Mutations in a nanobody directed at a bacterial short chain dehydrogenase

The starting design is a nanobody whose three CDR loops sit against a largely hydrophobic patch of helix and strand on a bacterial short chain dehydrogenase. All structures and binding outcomes described here come from computation, and none has been measured.

Target: MKLKDKVAVITGSSKGIGAGIAKEYAKEGAKVVVNYASSKESADRVVAEITRNGGTAIAVQADISKIADIKRLFEEVNKAYGKLDILVNNASVWRYEMLAD

Starting design: QVKLQESGGGLVQPGGSLRLSCASSVPLDNLIRMGWYRQAPGKQRELVAGILLADMTRYADSVKGRFTISRDDAKNTVFLQMNSLTTEDTAVYYCNAVSLRGGLFLEYWGQGTQVTVSS

Here is the predicted structure of the unmutated complex.
Amino acid sequence: MKLKDKVAVITGSSKGIGAGIAKEYAKEGAKVVVNYASSKESADRVVAEITRNGGTAIAVQADISKIADIKRLFEEVNKAYGKLDILVNNASVWRYEMLAD
Amino acid sequence: QVKLQESGGGLVQPGGSLRLSCASSVPLDNLIRMGWYRQAPGKQRELVAGILLADMTRYADSVKGRFTISRDDAKNTVFLQMNSLTTEDTAVYYCNAVSLRGGLFLEYWGQGTQVTVSS
Repeated sequence: MKLKDKVAVITGSSKGIGAGIAKEYAKEGAKVVVNYASSKESADRVVAEITRNGGTAIAVQADISKIADIKRLFEEVNKAYGKLDILVNNASVWRYEMLAD
Repeated sequence: QVKLQESGGGLVQPGGSLRLSCASSVPLDNLIRMGWYRQAPGKQRELVAGILLADMTRYADSVKGRFTISRDDAKNTVFLQMNSLTTEDTAVYYCNAVSLRGGLFLEYWGQGTQVTVSS
């Protein structure tokens, strides 16, 4: 498993491409955070699919346009998983990988 | 929009120490992340250390235990304390910041500061 024991946050991952990334990362062994702004039900379905398939995920509400929400998101990740290795901003060209070597 | 100014590089003997500084033109609480990357001649740029909002820190394996990233919010400055330096640490060190603009993560880089470890 390519991402075993990595902690990944995928922003906007309750639907579409973001949800696809979240599921694939979990399949590769990552502990995943599914981020949603307003649709808790969609995020919960993604988490349920991941956990049903033996993966690890939680859903966290955050409006990524607001810095205070991002700070709270990072606090929740730290509380749940103790670290953050990968941050995929689904609405950005930037990726952050702290353990890429 | 975000300007980063590194300082503190120079020439040092193996086993020595240096402290790098990166001053930000904006308050650090407005930045998602700050960090230090380095690039040696002929090599790819690599992450050295990072500090996120909520103060989570990360280090490359090659520097863990020797380097410490820290921040001073009053000075809008992030530091990299580098101890027990070896010739393998010779590189240009770049400050990096990630800000938020309209839901997008935007990356900013400093000009770099040369660190040379030589006997």

Numbering is sequential along each chain, with no antibody scheme. Binder I32 in CDR1 and L52, L53, A54 and M56 in CDR2 surround F74 on a target helix. In CDR3, L100 lies against target S65, K66, I67 and I70, while F105 reaches the target strand at L87 and N89. Each mutant is made from and compared with the incumbent, the best design so far. All mutations are in the binder.

1. The mutant R33->F, R58->K, L100->I is computed to be strongly unfavorable. Only L100 is closely engaged in the incumbent, at the start of the target helix bearing I67 and I70. The mutant has no reliable pose, so its contacts are unknown. Isoleucine branches nearer the backbone and may fit less well, but the arginine replacements could equally be responsible.

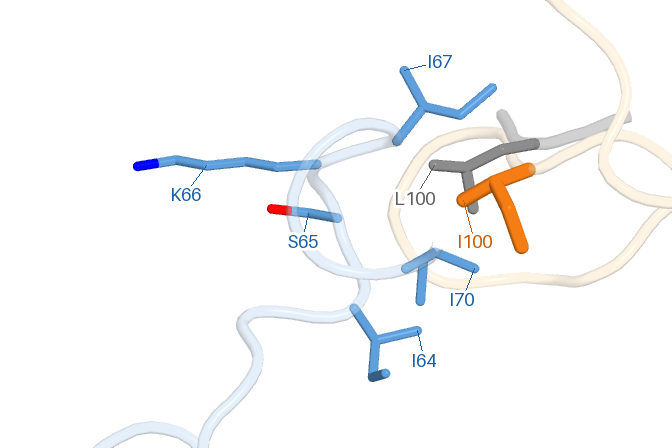
L100->I, with the old side chain gray, the new one orange, and target I64, S65, K66, I67 and I70 blue. These views use one predicted model apiece and draw its polar contacts as dashes; the discussion ignores those that don't recur across predictions.

2. Together, I32->Y, M56->H and F105->L are computed to be highly unfavorable. Binder I32 and M56 both touch target F74, and F105 lies among target I70, L87, N89 and W94. No dependable complex emerges, perhaps because two hydrophobic contacts turn more polar while a third shrinks.

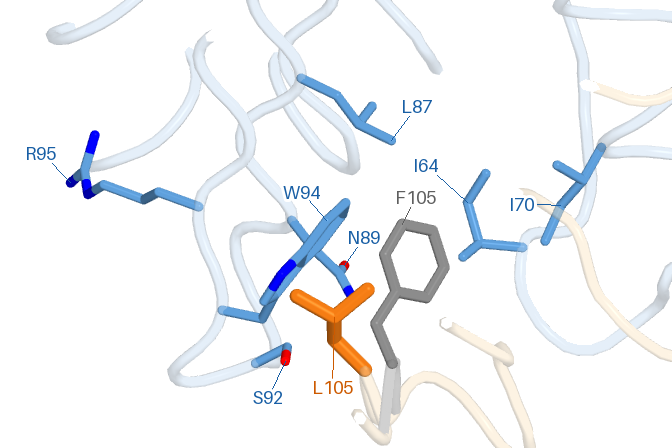
F105->L laid onto the incumbent's pose, near target I70, L87, N89 and W94.

3. Combining I32->T, L53->N and L100->Y is computed to be unfavorable by a wide margin. The original aliphatic residues jointly cover target I67, I70 and F74, and the mutant cannot be placed with confidence. Threonine and asparagine plausibly cover this nonpolar face poorly, and tyrosine may crowd it.

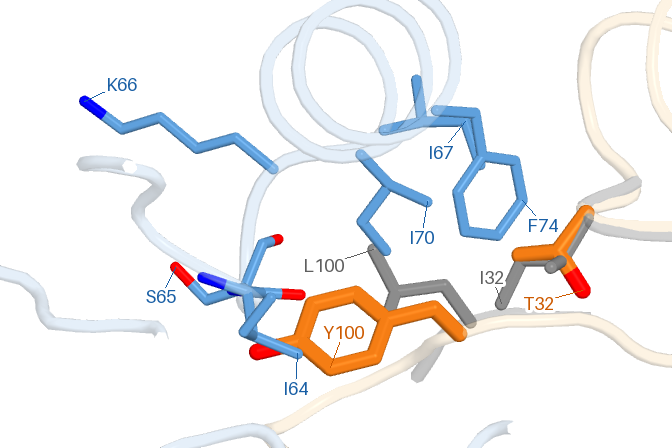
L100->Y and I32->T laid onto the incumbent's pose, near target I67, I70 and F74.

4. The pair I32->R and L52->E is computed to be strongly unfavorable. Binder I32 rests on target I70 and F74, and L52 on target F74 and L84. The cost of burying charges against these hydrophobic residues is a likely reason that the mutant finds no settled pose.

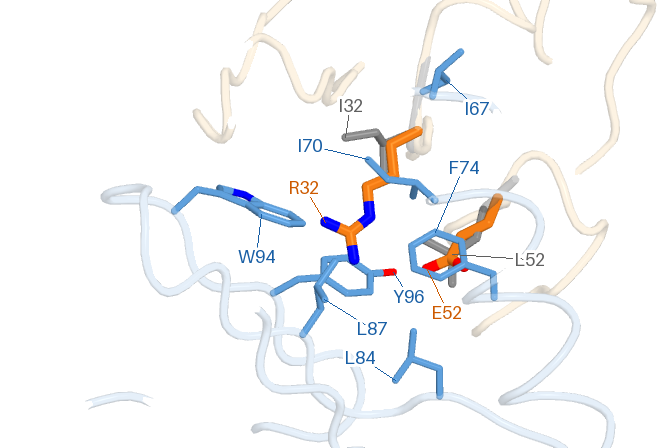
I32->R and L52->E laid onto the incumbent's pose, near target I70, F74 and L84.

5. On its own, F105->Q is computed to be highly unfavorable. The ring that sits among target I70, L87, N89 and W94 gives way to a flexible polar amide, and no reliable pose remains. This single mutation suggests that F105 is a hydrophobic anchor for CDR3.

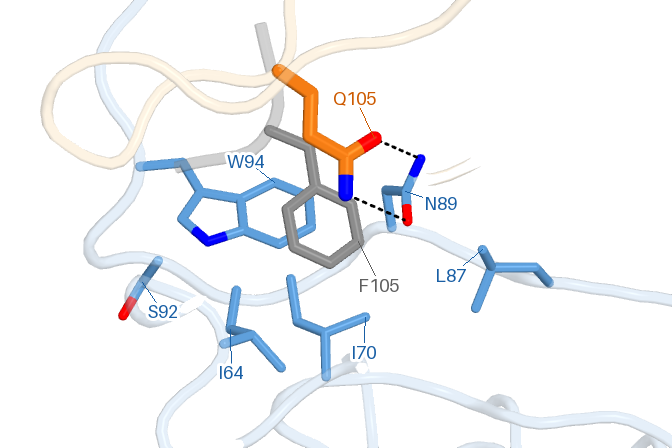
F105->Q with target I70, L87, N89 and W94.

6. With L52->V and F105->H, the result is computed to be strongly unfavorable. Valine shortens a side chain that reaches target F74 and L84, while histidine puts a smaller, more polar ring where phenylalanine meets target L87. Either could account for the mutant's uncertain placement.

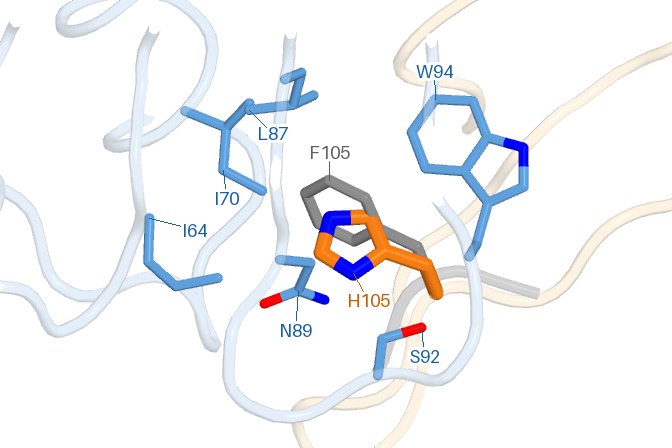
F105->H laid onto the incumbent's pose, near target I70, L87, N89 and W94.

7. The CDR1 mutation D29->R is computed to be roughly neutral. Aspartate and arginine alike only graze target I67, although the pose shifts. A peripheral location probably explains why charge reversal is tolerated. The starting design remains the incumbent.

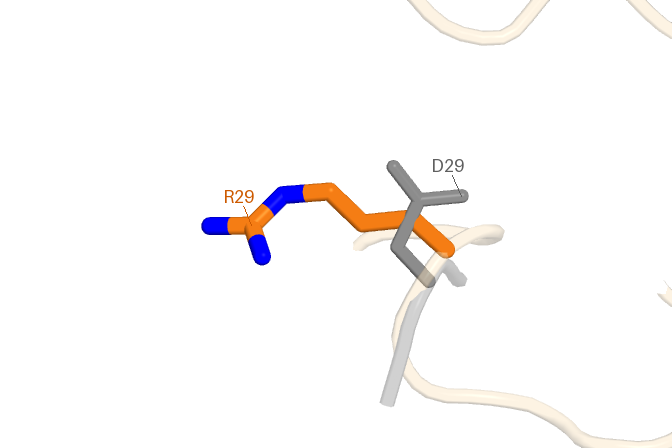
D29->R, with no target residue close enough to be drawn.

8. The mutant N30->D, L53->F is computed to be unfavorable by a large margin. Binder N30 merely brushes target I67, whereas L53 nestles among target I67, K71 and F74. A phenyl ring may be too bulky there, but the mutant has no trustworthy pose, and the added charge may also matter.

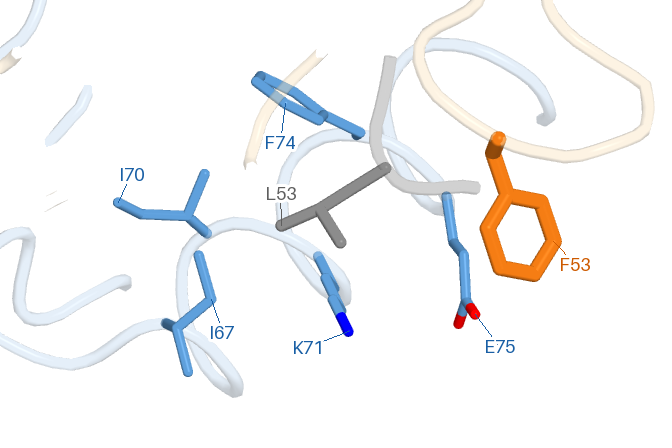
L53->F with target I67, I70, K71, F74 and E75.

9. Introducing L52->R, L53->I and L104->F is computed to be highly unfavorable. The two CDR2 leucines flank target F74, and binder L104 touches target S92. No convincing complex forms. A charge beside target F74 and L84 is a plausible cause, though it is not separated from the two changes in shape.

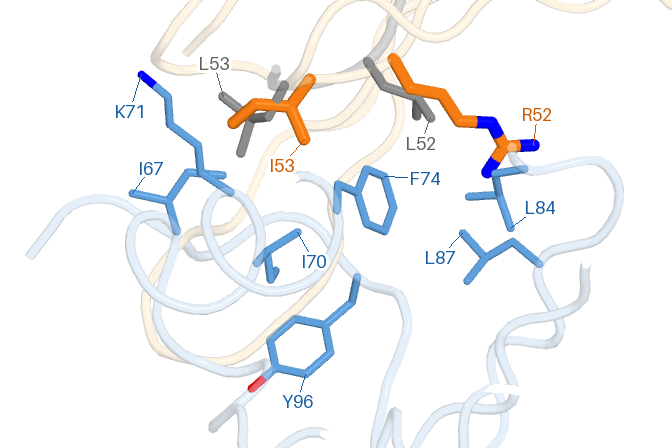
L53->I and L52->R with target I67, K71, F74 and L84.

10. The single mutation R33->Y is computed to be strongly unfavorable. This CDR1 arginine has no persistent target contact, yet the mutant lacks a reliable pose. The contacts do not explain the result.

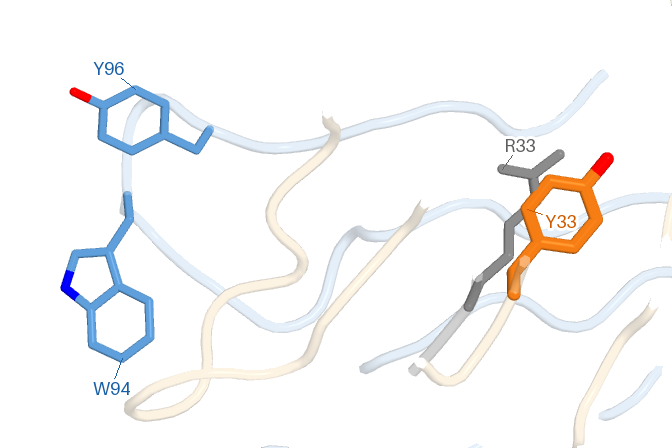
R33->Y with target W94 and Y96.

11. The set M56->P, R58->K, L100->M is computed to be highly unfavorable. Binder M56 spans target F74, N78, K83 and L84, R58 skims target L84 and D85, and L100 meets the start of the helix. The mutant's placement is uncertain. Proline may shorten the reach of CDR2 and distort its backbone, although its effect is not isolated.

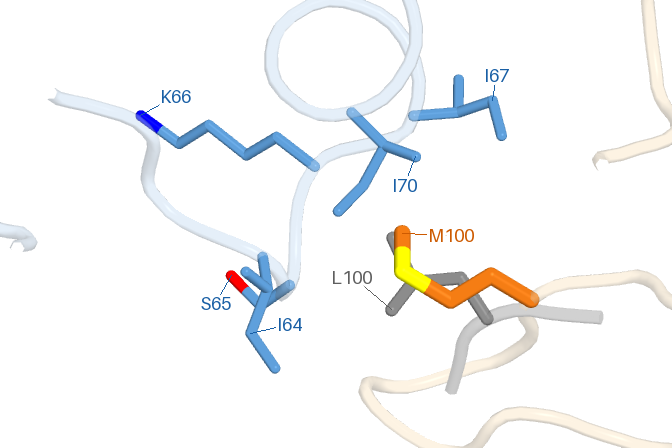
L100->M with target S65, K66, I67 and I70.

12. In CDR3, G103->L with E107->Q is computed to be favorable. Glycine offers only a backbone hydrogen bond to target N89; leucine keeps it and adds packing against target I64, S65 and S92. Position 107 has no lasting contact before or after. The new packing is the likelier source of the gain, though the mutations are not tested apart. The pose also shifts, bringing binder R58 near the like charge of target K6. This mutant becomes the incumbent.

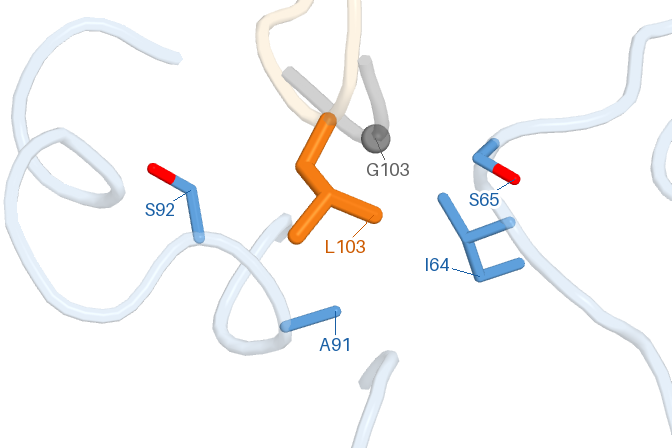
G103->L with target I64, S65, A91 and S92.

13. The mutant L52->M, S99->A, L106->P is computed to be favorable. Methionine preserves leucine's hydrophobic contacts with target F74 and L84, and neighboring L53 gains one with target I70. Positions 99 and 106 still make no steady contact. A more adaptable side chain at 52 or a stiffer CDR3 might help, but neither can be singled out. All three mutations are carried forward.

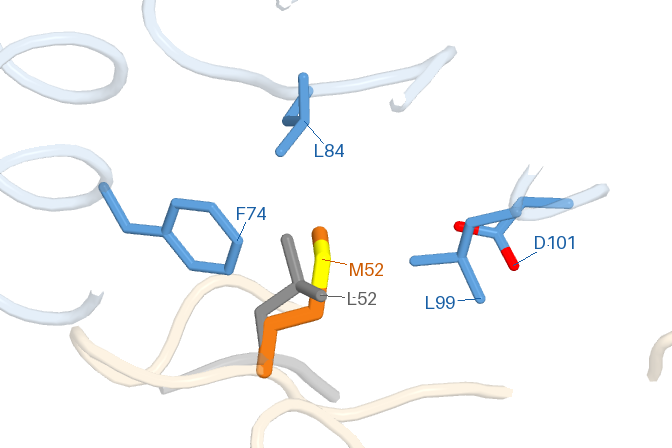
L52->M with target F74, L84, L99 and D101.

14. Together, N30->A, L103->G and F105->H are computed to be strongly unfavorable. Binder N30 only grazes target I67, but glycine removes the side chain lying on target I64, S65 and S92, and histidine adds polarity where F105 now meets target I64, I70, L87 and N89. Weakening both CDR3 contacts probably explains the lack of a dependable pose.

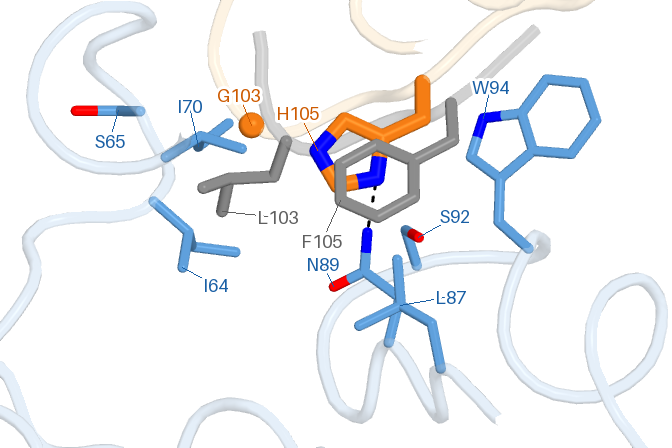
F105->H and L103->G with target I64, S65, L87, N89 and S92.

15. Alone, I32->W is computed to be unfavorable by a wide margin. Isoleucine fits against target I70 and F74, whereas the tryptophan mutant cannot be placed reliably. Both residues are hydrophobic, so size or shape appears to matter here as well.

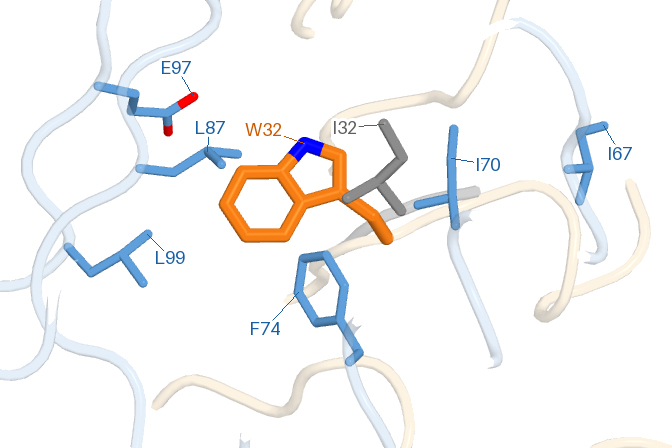
I32->W with target I67, I70, F74 and L87.

16. The charge reversal R33->E is computed to be favorable. Neither residue contacts the target steadily. Elsewhere, binder L103 gains packing against target R95, while binder R58 loses its salt bridge to target D85 and its hydrogen bond to that residue's backbone. Since tyrosine at 33 is unfavorable in the starting design, simply removing arginine seems an insufficient explanation. An indirect effect of the negative charge is possible, but the contacts do not settle it. E33 joins the incumbent.

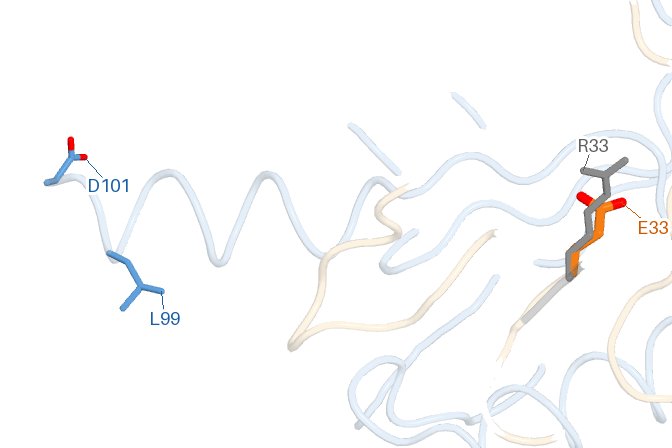
R33->E with target L99 and D101.

17. The combination L31->R, G102->S, F105->L is computed to be highly unfavorable. Binder L31 and G102 touch the target only lightly, while F105 rests on target I64, L87 and N89. The mutant has no settled pose. Loss of the phenyl ring fits the other results at 105, though the new charge or the loss of a flexible glycine may contribute.

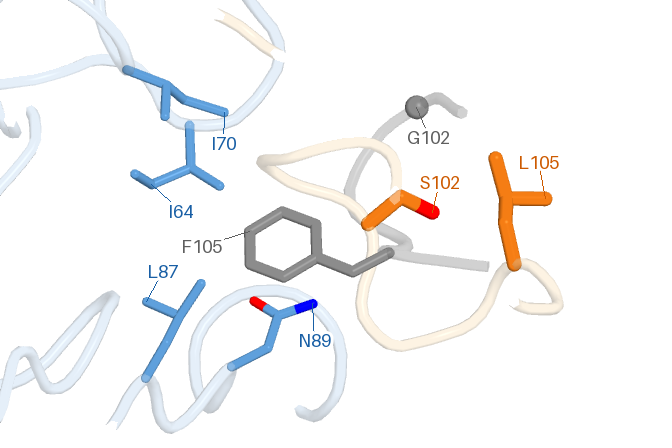
F105->L and G102->S laid onto the incumbent's pose, near target I64, I70, L87 and N89.

The best design overall is mutant 16, carrying R33->E, L52->M, S99->A, G103->L, L106->P and E107->Q. It is computed to be far more favorable than the start, and its interface is predicted with confidence.

Final design: QVKLQESGGGLVQPGGSLRLSCASSVPLDNLIEMGWYRQAPGKQRELVAGIMLADMTRYADSVKGRFTISRDDAKNTVFLQMNSLTTEDTAVYYCNAVALRGLLFPQYWGQGTQVTVSS

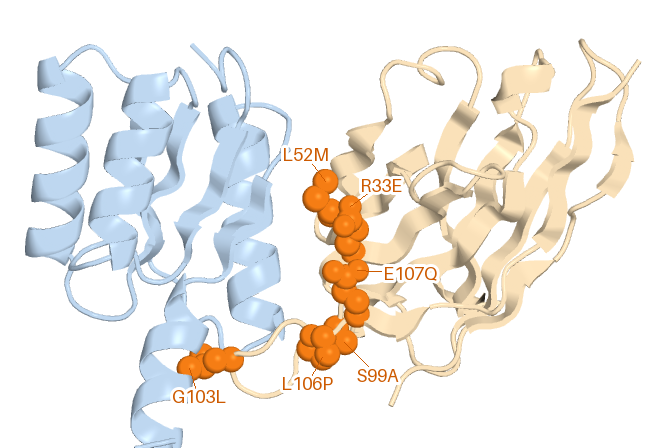
The final complex, with the target pale blue, the binder pale orange, and side chains that differ from the start as orange spheres.

Against this target, the predictions favor closely fitted hydrophobic side chains in two groups. Around the target helix bearing I67, I70 and F74, they favor moderately sized aliphatic residues: binder I32, L53 and L100, with methionine or leucine at 52, alongside A54 and the long M56. Near target I64, L87 and N89, they favor phenylalanine at binder position 105 and leucine at 103, whose backbone keeps its hydrogen bond to target N89. Outside the direct contacts, they prefer glutamate at binder position 33 to arginine or tyrosine. They argue against replacing F105, enlarging I32, and placing charged or polar residues around target F74, although that last point rests on mutants with several changes at once.